User: The target is a bacterial UPF0033 domain-containing protein.

Target sequence: MSDITPDLELDLRGLLCPMPMVKVSQNISSVPVGGVIRAIATDAGAMADIPAWAKSTGNELLQAEQVDSEYVFLVKRVK

Starting antibody Fv, each chain numbered sequentially: VH: DVQLQESGPSLVKPSQTLSLTCSVTGDSSSSDFWSWIRKFPGNRLEYMGFVLASGTKHYNPSLKSRISITRDTSKNQYYLDLNSVTTEDTATYYCANDGPDYWGQGTLVTVSA VL: DIVLTQSPATLSVTPGNSVSLSCRASQSVRDFLHWYQQKSHESPRLLIKYASQRVSGIPSRFSGSGSGTDFTLSINSVETEDFGMYFCQQTLELPFTFGGGTKLEIK

The predicted pose of the binder on its target:
Amino acid sequence: MSDITPDLELDLRGLLCPMPMVKVSQNISSVPVGGVIRAIATDAGAMADIPAWAKSTGNELLQAEQVDSEYVFLVKRVK
Amino acid sequence: DVQLQESGPSLVKPSQTLSLTCSVTGDSSSSDFWSWIRKFPGNRLEYMGFVLASGTKHYNPSLKSRISITRDTSKNQYYLDLNSVTTEDTATYYCANDGPDYWGQGTLVTVSA
Amino acid sequence: DIVLTQSPATLSVTPGNSVSLSCRASQSVRDFLHWYQQKSHESPRLLIKYASQRVSGIPSRFSGSGSGTDFTLSINSVETEDFGMYFCQQTLELPFTFGGGTKLEIK
Repeated sequence: MSDITPDLELDLRGLLCPMPMVKVSQNISSVPVGGVIRAIATDAGAMADIPAWAKSTGNELLQAEQVDSEYVFLVKRVK
Repeated sequence: DVQLQESGPSLVKPSQTLSLTCSVTGDSSSSDFWSWIRKFPGNRLEYMGFVLASGTKHYNPSLKSRISITRDTSKNQYYLDLNSVTTEDTATYYCANDGPDYWGQGTLVTVSA
Repeated sequence: DIVLTQSPATLSVTPGNSVSLSCRASQSVRDFLHWYQQKSHESPRLLIKYASQRVSGIPSRFSGSGSGTDFTLSINSVETEDFGMYFCQQTLELPFTFGGGTKLEIK
């Protein structure tokens, strides 16, 4: 578990691919540079989509882990 | 902040392709989610579709066979192509960013013989 | 598609009075419901996101409430600059959809 306090939390449980990634994309500019989004999803596709999105956009994936049936992501806005 | 400006023809003939450009200025480095929305006479809004930097796209099924949204990252521009237009495609077209938080000024496109 | 039904279609109000605008969804959109204002010849302006989160720079007289299928935009003490169209939008399910709008006009 990370000690990072997110600037925005997104509850994306129940959303299916590609919606978890879409929601991170829609919201990344609403946190300040260096700010962190914490996202929680239940669709396993998010474990591929969100990391790939971070890489392709140059944002930093600080954490991606499975906790029980949930997938938790911390994404830092780089620019 | 991000500034968006639509450009393209204001008059298109039926059966032709409507092509619009969204030019993006300002701080767009964090923005990834780009969409097109149109407003018909009578104030009805329709979300047409979006494109992400990753190449992920979604088009409203009502337009699926006629619509294409593309981007040119080197020019910081996004494009709408709508094929085989009819008078029912007459609307004000907006490009938009994020959720959408930022909208362009809109451009009225009239489809008429 | 998720249908958003806004009521009333037109709302006439004297400046200084308060109003409530309704948006009803055909199925739950949770809190993925947003409110926009559009004045004549202007682009839509985002007022409220995620049902109740007022966007920075939006006057405190605007507030949103609701979840699931029933949502309300409230405007306390309407000012002359508030007249125009108001739209709700859902972003839970693709395609994203808008309500038909409520016209707020001077009585």

Reply: All structures and outcomes here are predicted and scored by computer, with nothing measured in a lab.

User: What about asparagine in place of heavy Ser54 and valine in place of heavy Thr56?

Reply: Ser54 grazes target Ser56, and Thr56 rests against target Met21. The pair is predicted to be harmless, without gain. Valine keeps that packing, and asparagine stays peripheral.

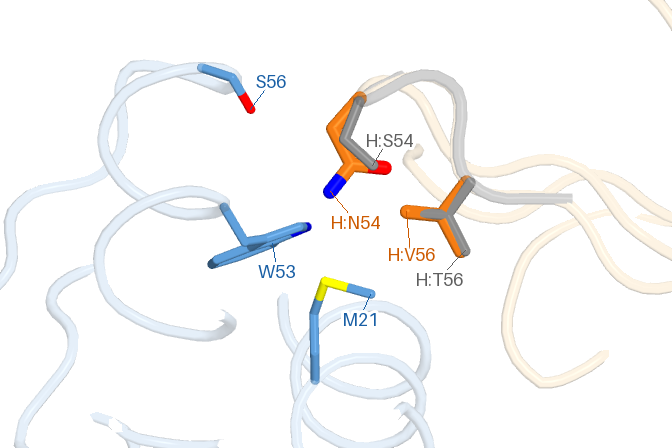
Heavy Asn54 and Val56 (orange; old side chains gray) with target Met21, Trp53 and Ser56 (blue). Dashes in these pictures mark polar contacts in a single prediction; only those that persist from model to model count as bonds in the text.

User: Tryptophan in place of heavy Ser30, and arginine in place of light Tyr50?

Reply: Ser30 contacts target Ser29, Arg77 and Lys79; Tyr50 hydrogen-bonds to target Asn27. The score is about level. Tryptophan lies against Lys79, arginine makes little contact, and light Lys49 gains a possibly compensating bond to target Ser30.

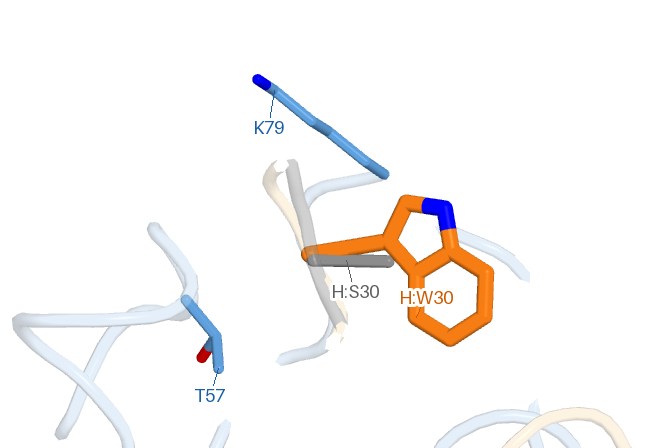
Heavy Trp30 with target Thr57 and Lys79, old binder superimposed.

User: Threonine in place of heavy Ala53, and tyrosine in place of light Arg30?

Reply: Ala53 brushes target Thr57; Arg30 forms a salt bridge with target Asp11 and bonds to nearby backbone. This design is far inferior by the score and has no reliable pose. Losing the positive charge may be responsible.

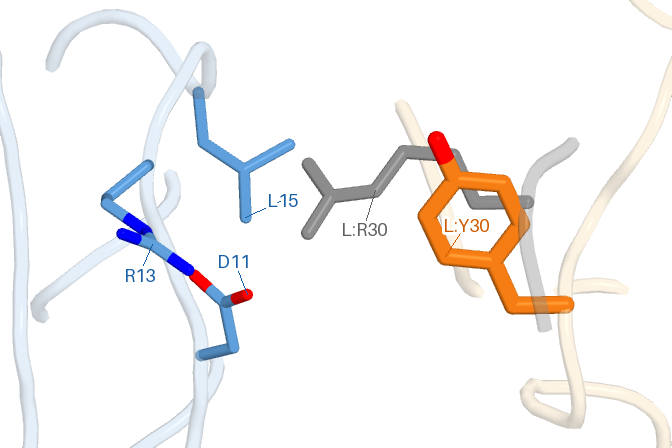
Light Tyr30 with target Asp11, Arg13 and Leu15.

User: Glutamate in place of light Tyr50, and valine in place of light Phe96?

Reply: Tyr50 bonds to target Asn27; Phe96 covers target Met19 and Gln26. The pair is predicted to diminish binding sharply. Placement is uncertain, so lost aromatic packing is only a guess.

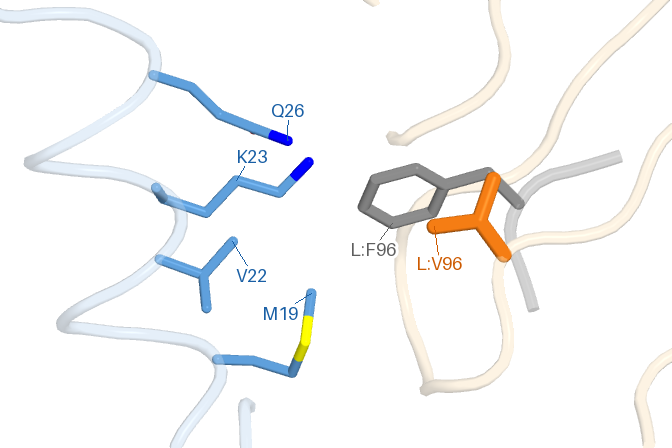
Light Val96 with target Met19, Val22, Lys23 and Gln26.

User: Glycine, proline and leucine in place of light Arg30, Phe32 and Phe96?

Reply: Arg30 pairs with target Asp11; the rings meet target Leu15, Met19, Lys23 and Gln26. Replacing them is predicted to be very harmful. No dependable pose emerges, perhaps because several anchors vanish together.

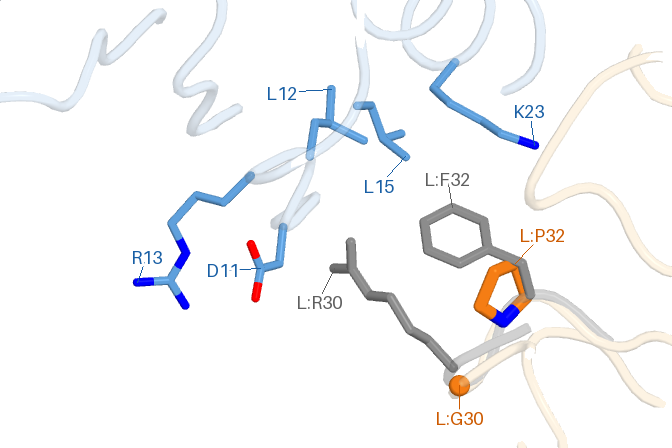
Light Pro32 and Gly30, overlaid on the earlier pose, with target Asp11, Leu12, Arg13, Leu15 and Lys23.

User: Threonine in place of heavy Leu52, and valines in place of light Phe32 and Leu92?

Reply: Leu52 touches target Ser25; the others share target Leu15. By the score, this is greatly inferior. The pose is unresolved, but shorter side chains may fail to reach.

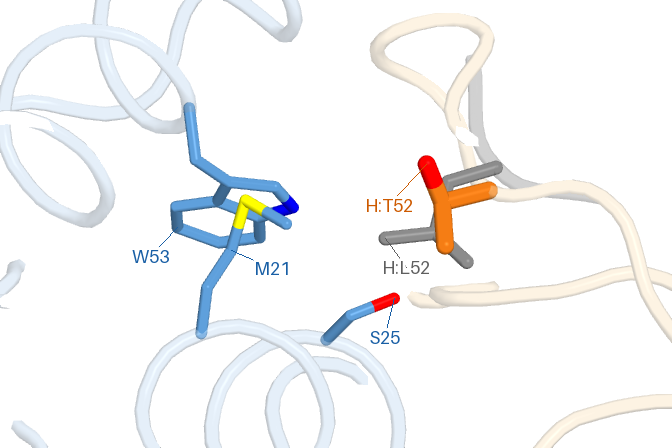
Heavy Thr52, overlaid on the earlier pose, with target Met21, Ser25 and Trp53.

User: Methionine, glutamate and asparagine in place of heavy Phe33, Asp98 and Gly99?

Reply: Phe33 spans target Val22, Ser25 and Gln26, Asp98 bonds to target Ser29, and Gly99 skims target Gln26. Predicted binding hardly changes. Glutamate keeps the bond, and asparagine adds one to Gln26's backbone, perhaps offsetting methionine's narrower packing.

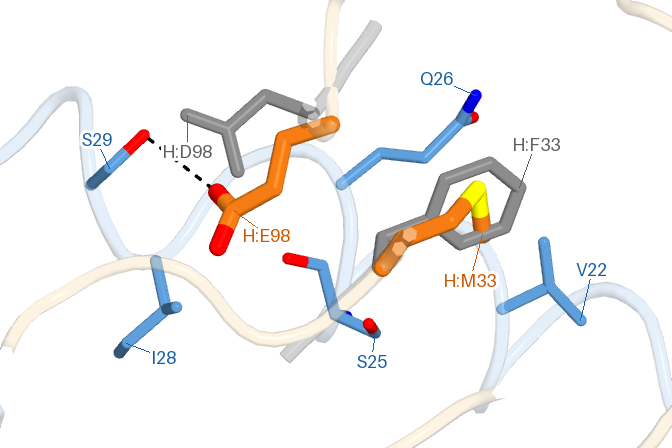
Heavy Met33 and Glu98 with target Val22, Ser25, Gln26 and Ser29.

User: Phenylalanine and isoleucine in place of heavy Leu52 and Thr56, and leucine in place of light Phe32?

Reply: The originals contact target Ser25, Met21, and Leu15 with Lys23, respectively. This is predicted to diminish binding greatly. Without a trustworthy pose, the cause stays open.

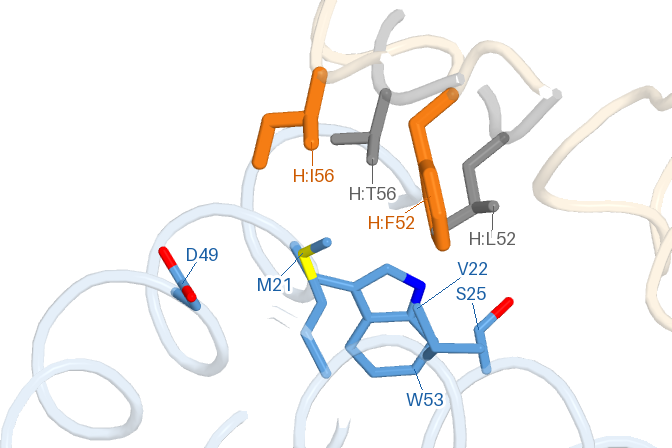
Heavy Phe52 and Ile56 with target Met21, Val22, Ser25 and Trp53.

User: Isoleucine in place of heavy Thr56, and tryptophan in place of light Phe32?

Reply: Thr56 meets target Met21; Phe32 meets target Leu15 and Lys23. The design is inferior by the score. Those contacts persist and tryptophan adds target Leu12, but light Leu92 loses Leu15, suggesting crowding.

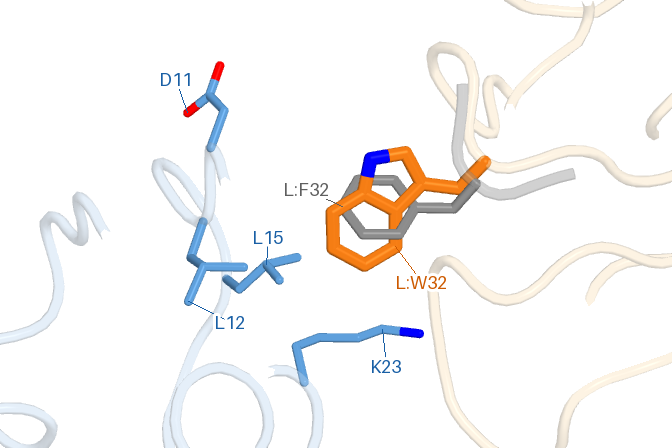
Light Trp32 with target Asp11, Leu12, Leu15 and Lys23.

User: Glutamate in place of heavy Ser30, with phenylalanine and glycine in place of light Lys49 and Leu92?

Reply: Heavy Ser30 bonds to target Arg77 and Lys79, framework Lys49 grazes target Ser30, and Leu92 touches target Leu15. Together these are predicted to be very harmful. Placement is unreliable, though glycine presumably sacrifices hydrophobic packing.

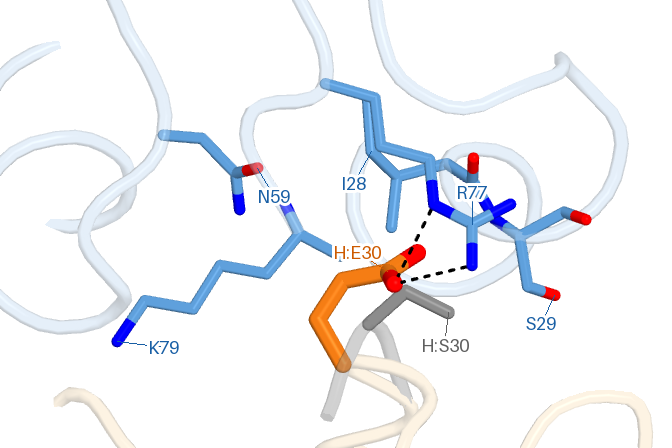
Heavy Glu30 with target Ser29, Arg77 and Lys79.

User: Glutamate in place of heavy Asp98, and tyrosine in place of light Phe32?

Reply: Asp98 bonds to target Ser29; Phe32 covers target Leu15 and Lys23. The pair is predicted to diminish binding. Tyrosine adds a bond to target Asp11's backbone, but the Ser29 bond and contacts with target Lys79 disappear. Glutamate is tolerated in an earlier combination, so tyrosine seems the likelier cause.

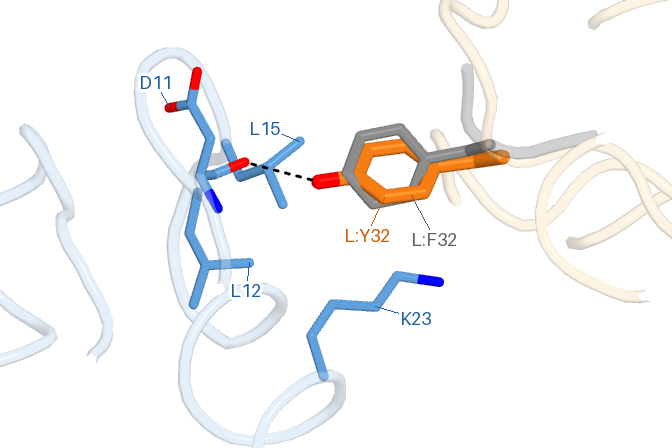
Light Tyr32 with target Asp11, Leu12, Leu15 and Lys23.

User: Glycine in place of heavy Asp32, and tyrosine in place of light Thr91?

Reply: Asp32 hydrogen-bonds to target Ser25 and Trp53, Thr91 to target Lys23. These mutations are predicted to be harmful. The pose shifts and those bonds vanish, probably explaining the drop.

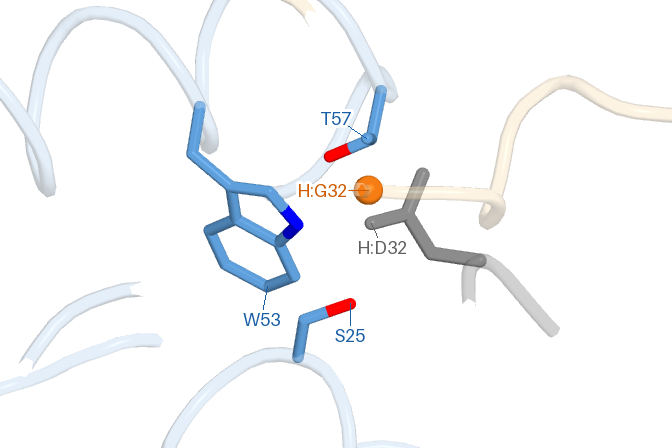
Heavy Gly32 with target Ser25, Trp53 and Thr57.

User: Tyrosine in place of heavy Ser30, and aspartate in place of light Thr91?

Reply: Ser30 contacts target Ser29, Arg77 and Lys79; Thr91 bonds to target Lys23. This design is predicted to boost binding and replaces the start as the current lead. Tyrosine makes only a backbone hydrogen bond with Ser29, while aspartate gains a salt bridge with Lys23 and a bond to target Gln26. Charge pairing plausibly helps, though neither mutation is isolated.

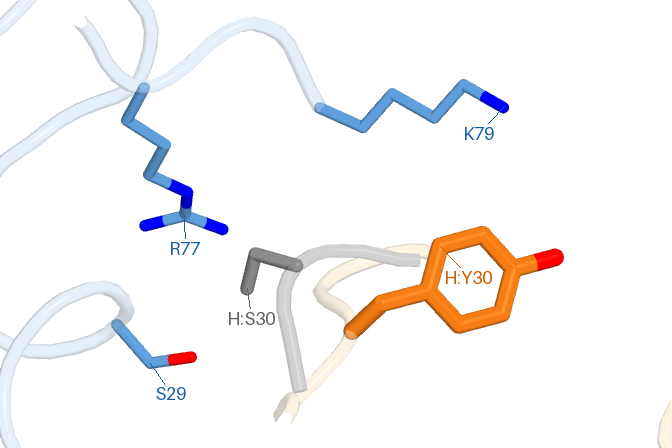
Heavy Tyr30 with target Ser29, Arg77 and Lys79.

User: On that lead, methionine and glutamate in place of heavy Phe33 and Asp98?

Reply: Phe33 spans target Val22, Ser25 and Gln26; Asp98 now only skims target Gln26 and Ser29. The pair is predicted to be harmless, and the current lead stands. Glutamate restores the Ser29 bond while methionine packs less broadly, perhaps an even trade.

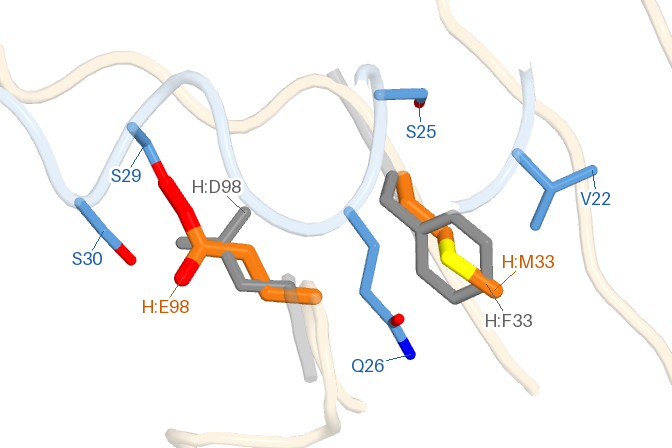
Heavy Met33 and Glu98 with target Val22, Ser25, Gln26 and Ser29.

User: Asparagine in place of heavy Gly99, and isoleucine in place of light Leu92?

Reply: Gly99 brushes target Gln26; Leu92 rests against target Leu15. Superior by the score, this becomes the current lead. Both contacts look similar, but heavy Asp98 regains target Ser29 and light Leu94 reaches target Pro18, suggesting subtly better seating.

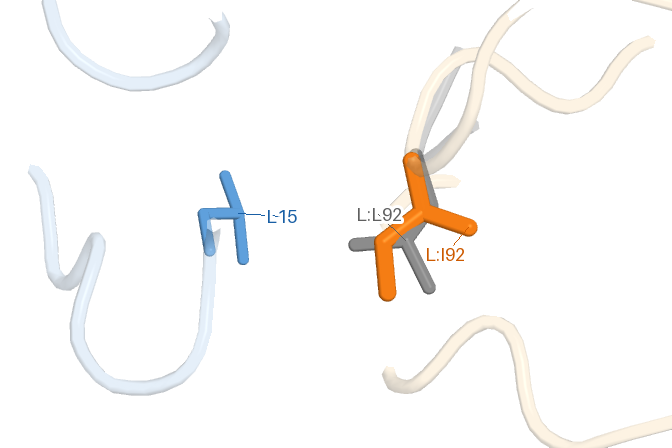
Light Ile92 with target Leu15.

User: Asparagine in place of heavy Ala53, and phenylalanines in place of heavy Thr56 and His58?

Reply: Ala53 grazes target Thr57, Thr56 meets target Met21, and His58 has no consistent partner. The combination is predicted to be helpful and becomes the current lead. Phe56 covers target Pro18 as well as Met21, while the others add no contact. Broader hydrophobic packing may explain the gain, but the mutations' effects cannot be separated.

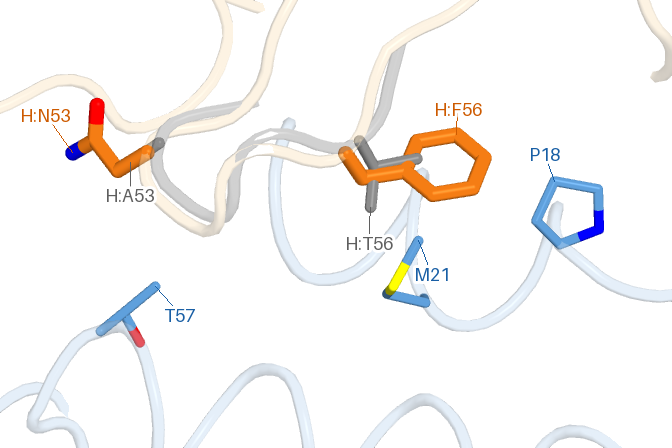
Heavy Phe56 and Asn53 with target Pro18, Met21 and Thr57.

User: Leucine in place of heavy Asp32, with isoleucine and histidine in place of light Asp91 and Ile92?

Reply: Asp32 bonds to target Ser25 and Trp53, Asp91 to target Lys23 and Gln26; Ile92 touches target Leu15. The result is far inferior by the score. Leucine and histidine still pack, but both aspartates' side-chain bonds are gone, a likely cause.

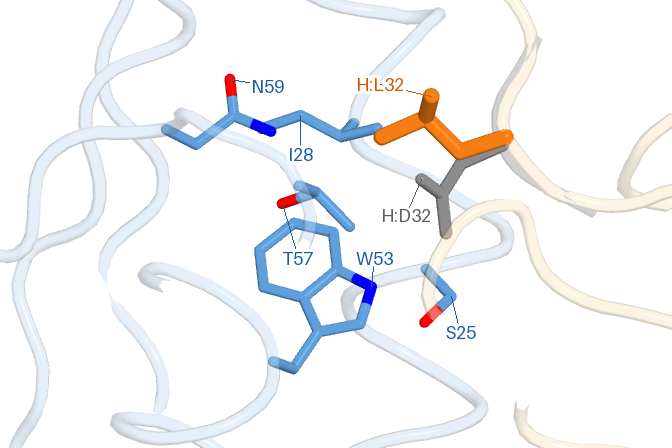
Heavy Leu32 with target Ser25, Ile28, Trp53 and Thr57.

User: Asparagine and alanine in place of heavy Asp32 and Asn99?

Reply: Asp32 bonds to target Ser25 and Trp53; Asn99 skims target Gln26 and Asn27. The pair is predicted to diminish binding steeply. Alanine stays peripheral, while Asn32 meets target Ile28 and makes a backbone bond with Ser25 but loses Trp53. The site may need aspartate's two hydrogen-bond-accepting oxygens.

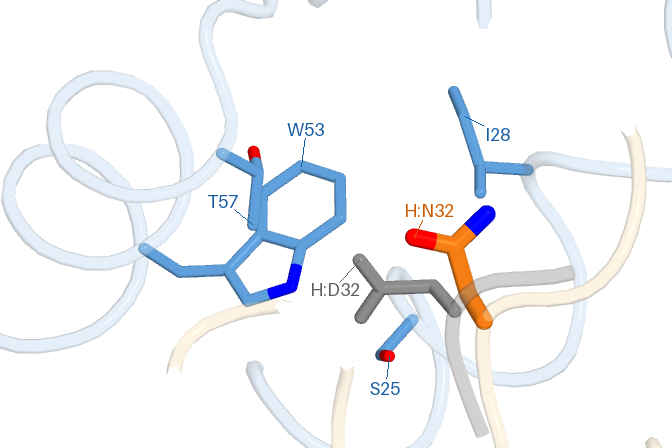
Heavy Asn32 with target Ser25, Ile28, Trp53 and Thr57.

User: Which design is best overall, and what does this target want?

Reply: The current lead, far superior to the start by the score, carries heavy Tyr30, Asn53, Phe56, Phe58 and Asn99, plus light Asp91 and Ile92.

Its sequence: VH: DVQLQESGPSLVKPSQTLSLTCSVTGDSSYSDFWSWIRKFPGNRLEYMGFVLNSGFKFYNPSLKSRISITRDTSKNQYYLDLNSVTTEDTATYYCANDNPDYWGQGTLVTVSA VL: DIVLTQSPATLSVTPGNSVSLSCRASQSVRDFLHWYQQKSHESPRLLIKYASQRVSGIPSRFSGSGSGTDFTLSINSVETEDFGMYFCQQDIELPFTFGGGTKLEIK

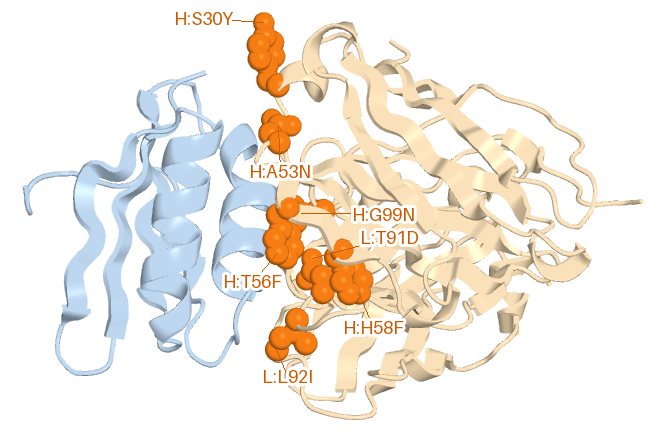
The final complex, target pale blue and binder pale orange, with mutated side chains as orange spheres.

The predictions favor charged anchors: heavy Asp32 for target Ser25 and Trp53, light Asp91 for target Lys23, and light Arg30 for target Asp11. Around them, they favor hydrophobic cover: heavy Phe56 on target Pro18 and Met21, light Phe32 and Ile92 on target Leu15, and light Leu94 and Phe96 on target Met19. Heavy positions 30, 33 and 98 appear more tolerant.

They disfavor removing those charges, shrinking light Phe96, or making light Phe32 either smaller or larger. Because every design combines mutations, each single-position preference remains an inference.